Target, cyclic pyranopterin monophosphate synthase: MSGLTHFDAKGDAHMVDVSGKDVTSRTATARGAVLMAPETLALVTENRAKKGDVLAVARLAGIMAAKRTADLVPLCHPLMLSKVTVELTPRLTGEGEARVEIEATVRVEGRTGVEMEALTAVSVAALTVYDMLKATDKAMRLTDIRLVHKDGGRSGAFHAT

Starting minibinder: MSEKERYRARLHRTVRADVRELLADNRELYETSESEQVMEDAIFMIEERMDLMRKLLEGDPERAELLRQADDLKKLVEAKLAELRRRNA

A model of the two together, with the target as the first chain:
């Protein structure tokens, strides 16, 4: 299979026509958070969660999900992603709110942007944090999942916070 | 098998499968792409997976071999990146 476009032959009914688009480097970044009790966050930071290393497993889950986005979002093309990063940062605010902040950045050389891949990575990383801690804290909230940066293609860049 | 042992076994299987897929994908990109950015990305992705293996495959008898395979591919990609940089300088 050659690089970034081999999947076109397999997506008959849901394929989007991209024949007029240039192959360029395209990047997208998404963010989200999992809100939790401070004692739940302590399990993460002290690596005491029963199911294991929450941050490492959720990072892997987000990376895997980015690669599987076309399996989950029916109108997305399968893409050969060149880079996927998922960063998870425990945060305790000055007001005592505890959360894990999640940021995913995805790059491809191709004809289609990767904003859905970034959003999917954040979403599944968040789900994985929830799954690994839910025996302790069922009140966790997955929130604030959004695109914050998009770059490449003819439309120019997009930035948000 | 205890619940903890089942979780660990499942995690190890998942990590190994992901690493093998990454190595196959990056070998294909190495063979077919002339893009410096693609090579830089591949190096990053391989290094990231080596870190994940060190964290998540403790005690797995296949870890050492998968780390070796990842390092070997990384070296090939680094060499191609250096060649591309010389050609494009």

All structures and outcomes here are computed predictions, not measurements.

## Variant 1: N26H, F44E

In the starting binder, N26 on helix 1 has no steady target contact, and F44 on helix 2 lies against target K83 and T85. The variant is predicted to perform better than the start. H26 meets target M80 and hydrogen-bonds to the L81 backbone, while E44 keeps target T85 and forms a salt bridge with K83. Either polar pairing could explain the gain. This becomes the parent sequence.

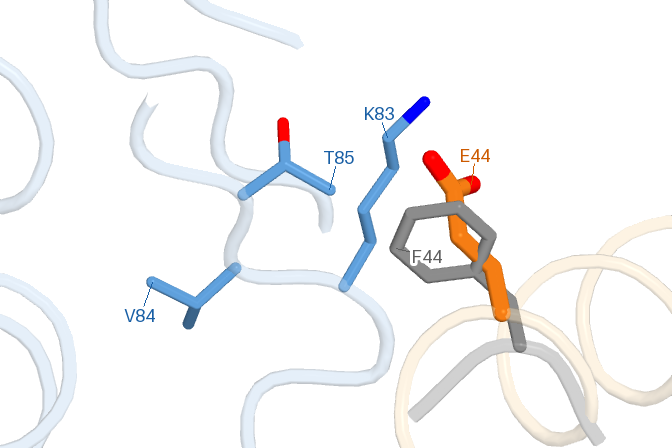
F44E beside target K83 and T85, with the old side chain gray, the new one orange and target residues blue. Only one of the repeated predictions is pictured each time, with dashes for its possible hydrogen bonds; only those that persist from model to model count as bonds in the text.

## Variant 2: L11K, E34L

Binder L11 rests on target V57, and loop residue E34 grazes target K10. The substitutions are predicted to loosen binding relative to the parent. Neither new residue holds a contact, and lysine is probably a poor partner for the nonpolar valine. The parent stays.

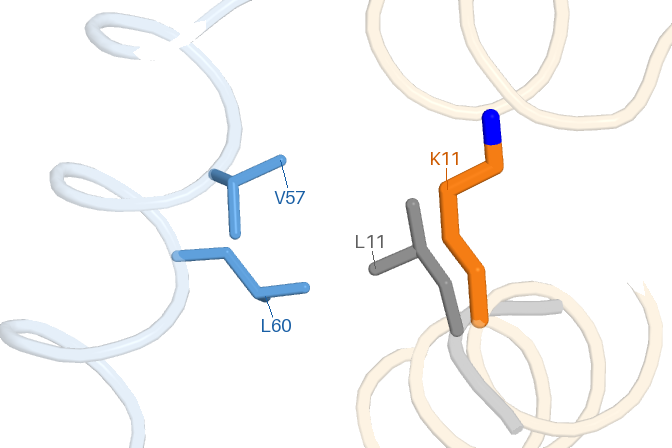
L11K near target V57 and L60.

## Variant 3: E21D, L52M

Binder E21 pairs with target K67, while L52 nestles among target A56, R59 and L60. The modelled effect is reduced binding, and both substitutions are dropped. The shorter D21 hardly reaches the lysine, and M52 retains only target L60. Either loss may be responsible.

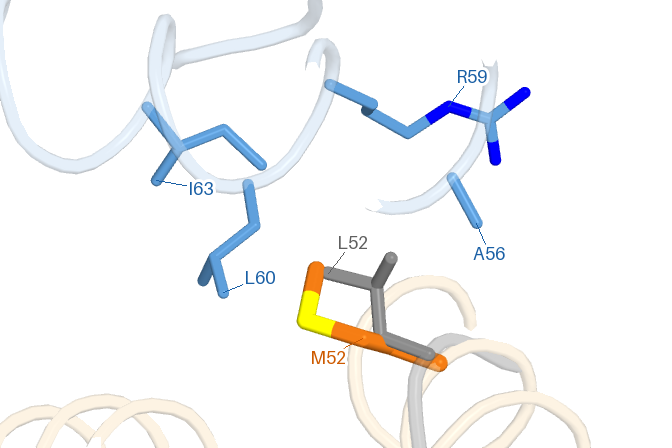
L52M with target A56, R59 and L60.

## Variant 4: E21L, M45N

Binder E21 bridges to target K67, and M45 lies along target strand residues S82 and K83. The variant performs worse in prediction and is discarded. N45 hydrogen-bonds to the target backbone at S82 and V84, but L21 finds no partner. The new bonds may not repay the lost charge pair and methionine packing.

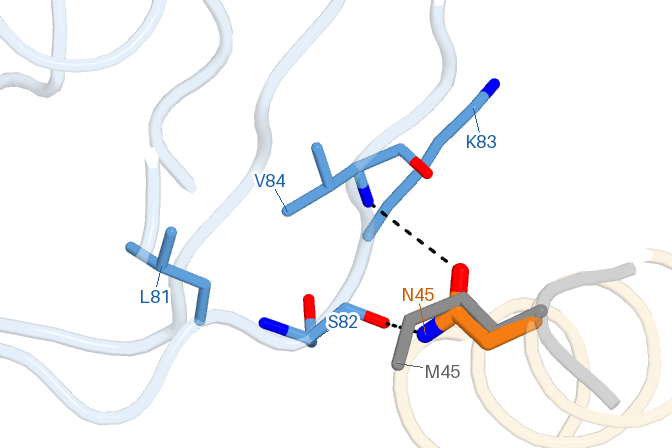
M45N beside target S82, K83 and V84.

## Variant 5: Q37E, L56F

At opposite ends of helix 2, binder Q37 touches target R107 and L56 covers target A56 and V57. Binding is expected to be far looser, so the parent stays. E37 gains a salt bridge to target R107 and a hydrogen bond to S25, but approaches the target's negative E109. F56 keeps leucine's partners. Charge repulsion, aromatic bulk or both could be the cost.

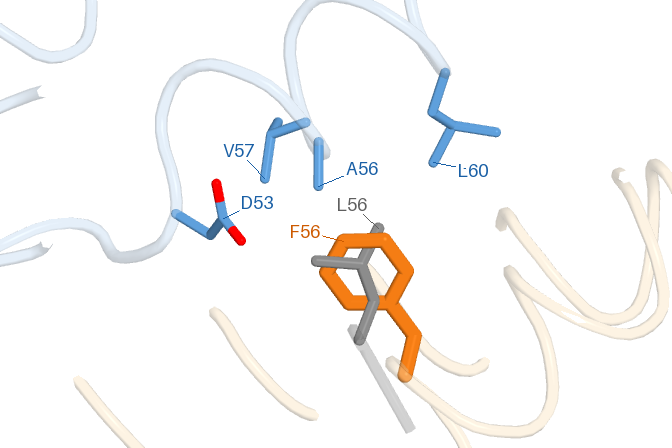
L56F near target A56 and V57.

## Variant 6: S35E, E48D

Binder S35 brushes target E109 from the loop, and E48 leans on target I63. The computed effect on binding is essentially nothing, and neither substitution is kept. E35 stays peripheral, while D48 pairs with target R59, perhaps offsetting the lost packing.

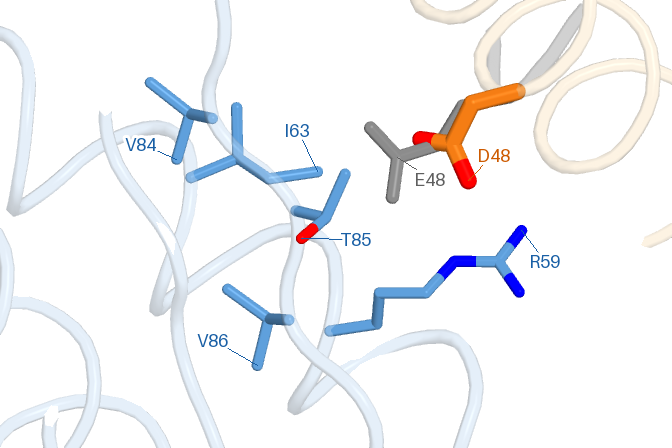
E48D with target R59 and I63.

## Variant 7: E34Q, Q37E

Binder E34 skims target K10, and Q37 rests against target R107. The variant is predicted to perform worse than the parent and is set aside. Q34 has no steady partner, and E37 again bonds to target S25 and R107 close to E109. Both variants carrying Q37E lose ground, suggesting that an acid is unwelcome here, though neither isolates it.

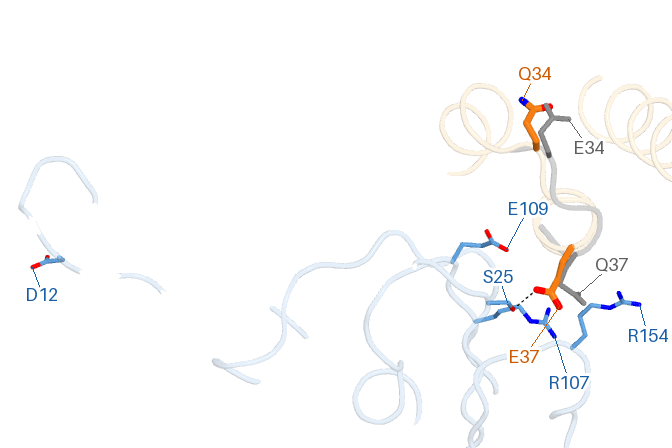
Q37E and E34Q with target S25, R107 and E109.

## Variant 8: Y7D, H26W

Binder Y7 lies against target K51, and H26 engages target loop residues M80 and L81. The pair likely makes a looser binder in the model, so the parent stays. Neither replacement keeps a contact, and binder D18 loses its salt bridge to target K67 as D25 gains one. Tryptophan may be too large for the histidine's place, but Y7D could also contribute.

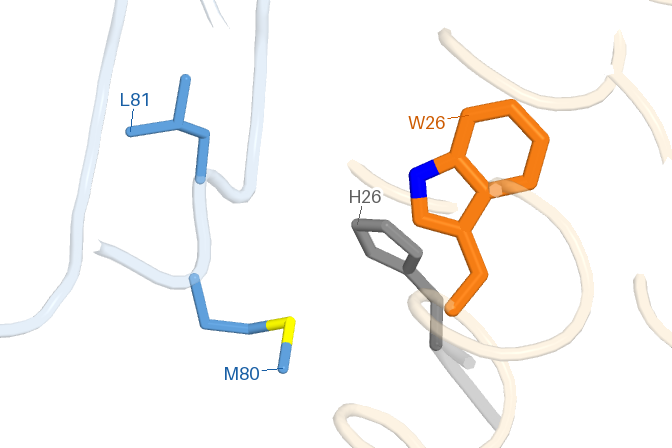
H26W near target M80 and L81.

## Variant 9: V38N, E48I

Binder V38 contacts target E109, and E48 contacts target I63. Predicted binding is about unchanged, and the parent is retained. N38 only grazes the surface, while I48 settles against target R59 and T85. Position 48 appears to tolerate both acidic and nonpolar side chains.

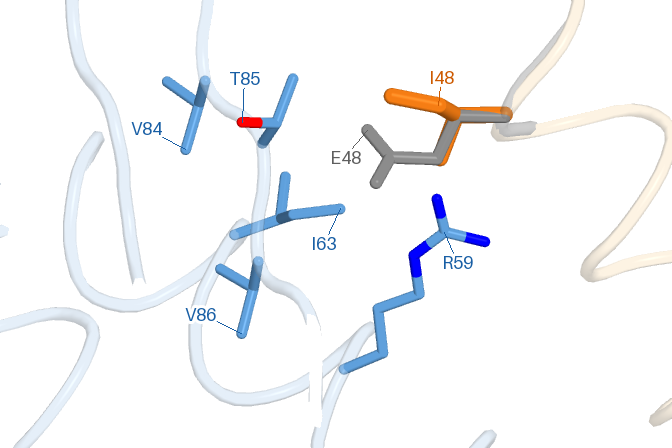
E48I among target R59, I63 and T85.

## Variant 10: L22K, R49Y

Binder L22 has no steady contact, and R49 holds its positive charge near target K67. The variant is predicted to outperform the parent. Y49 packs against target I63, and K22 lies along target K67, whose salt bridges shift from binder D18 and E21 to D25. Trading repulsion for a ring on a nonpolar surface plausibly helps. Both substitutions enter the parent sequence.

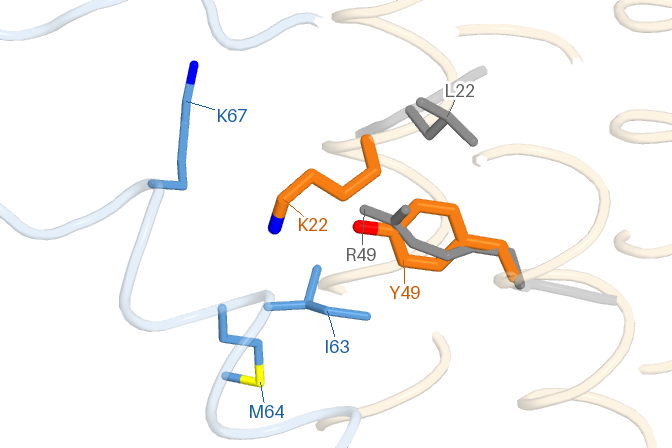
R49Y and L22K with target I63, M64 and K67.

## Variant 11: K4G, Y49R

Binder K4 scarcely reaches target K50, while Y49 covers target I63. Binding is expected to be looser than in the new parent, which stays. R49 only brushes the isoleucine, and G4 makes no steady contact. This fits a useful role for the tyrosine, although glycine may also weaken helix 1.

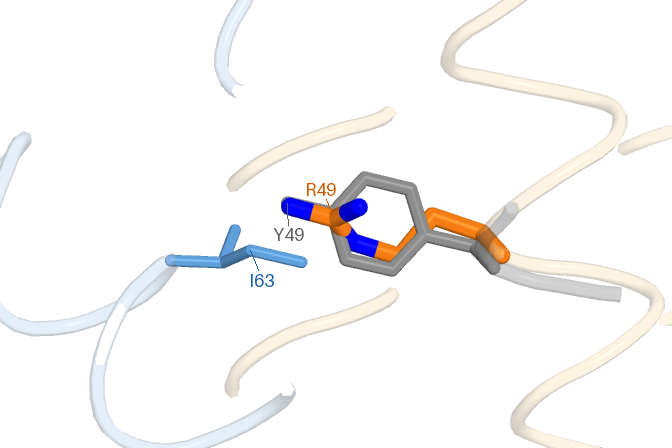
Y49R beside target I63.

## Variant 12: Y7R, K22L

Binder Y7 sits on target K51, and K22 on target K67. The substitutions do essentially nothing to modelled binding and are not kept. R7 loses contact, while L22 finds target I63 and M64. Lysine at 22 seems dispensable, pointing toward Y49 as the source of the earlier gain.

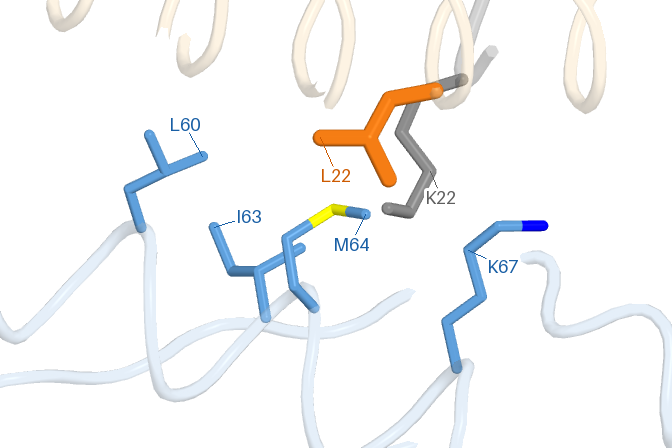
K22L with target I63, M64 and K67.

## Variant 13: K4E, Y7W

Binder K4 grazes target K50, and Y7 contacts target K51. Predicted performance is on par with the parent, which is retained. E4 remains marginal, while W7 spans both lysines. Extra contact with these flexible side chains apparently adds little.

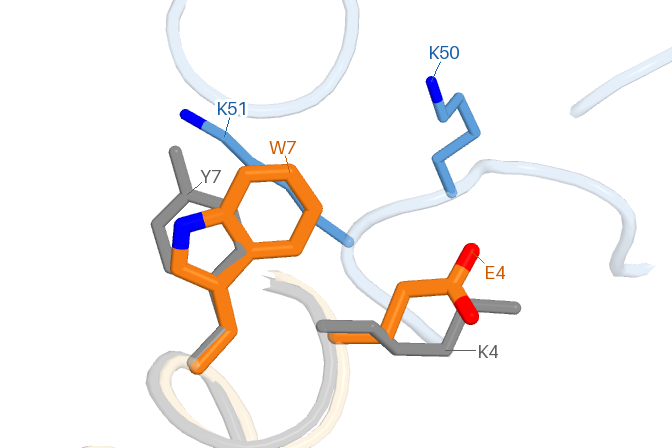
Y7W and K4E near target K50 and K51.

## Variant 14: L52Y, L56Y

Together, binder L52 and L56 cover target A56, V57, R59 and L60. The tyrosines are predicted to loosen binding and are dropped. Y52 hydrogen-bonds to target R59, but both rings lose target A56. Binder L11 also leaves target V57, and D51 loses its salt bridge to target R59. The larger side chains probably disturb the close fit between helices.

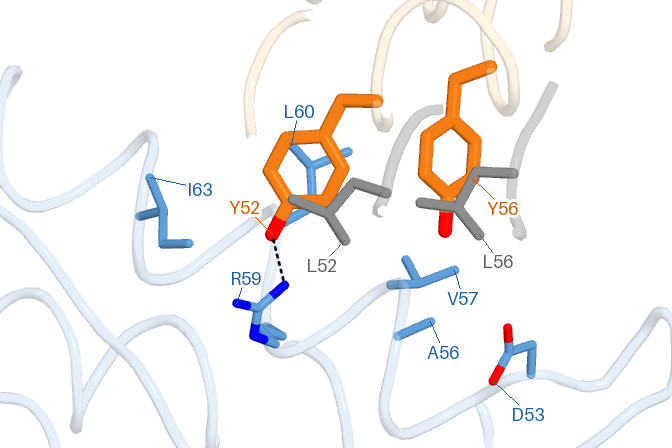
L52Y and L56Y with target A56, V57, R59 and L60.

## Variant 15: Y7E, D18M

Binder Y7 touches target K51, and D18 touches target M64. Computed binding is essentially unaffected, so the parent stays. M18 reaches both target L60 and M64, while E7 hardly meets the lysine. The contacts do not show why the added nonpolar packing brings no net gain.

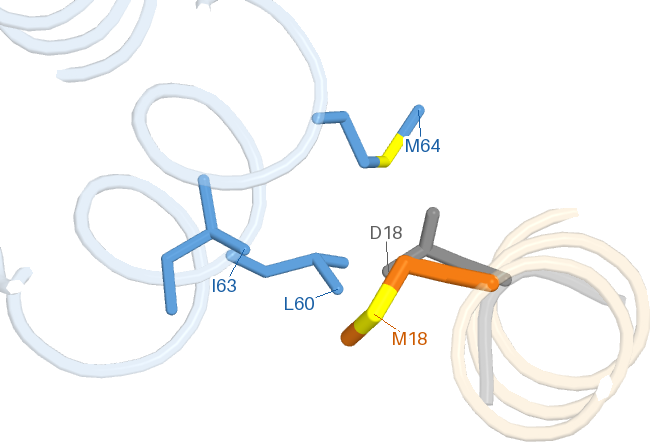
D18M beside target L60 and M64.

## Final sequence and interface preferences

The best design carries N26H, F44E, L22K and R49Y, and is predicted to bind far better than the start: MSEKERYRARLHRTVRADVREKLADHRELYETSESEQVMEDAIEMIEEYMDLMRKLLEGDPERAELLRQADDLKKLVEAKLAELRRRNA

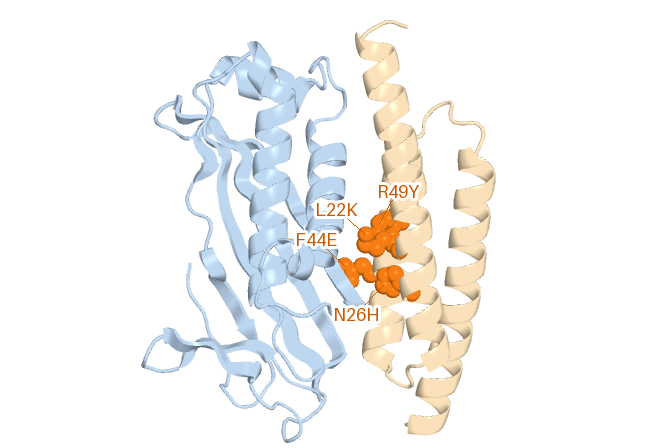
The final complex, with the target pale blue, the binder pale orange and the substituted side chains as orange spheres.

The predictions favor nonpolar cover for the target's helical patch of A56, V57, L60 and I63: leucines at binder positions 11, 52 and 56, and tyrosine at 49. Around it, they favor binder acids facing target bases: E21 with R68, D25 with K67, D41 with R107, E44 with K83, and E48 and D51 with R59. Histidine at binder 26 appears suited to the target's M80–S82 stretch, while binder positions 7, 18, 22 and 48 seem more permissive.

Because substitutions come in pairs, individual effects remain inferences. With that caution, the predictions favor a binder that avoids aromatic bulk at 26, 52 and 56, lysine at 11, arginine at 49, glutamate at 37, and a shortened or uncharged side chain at 21.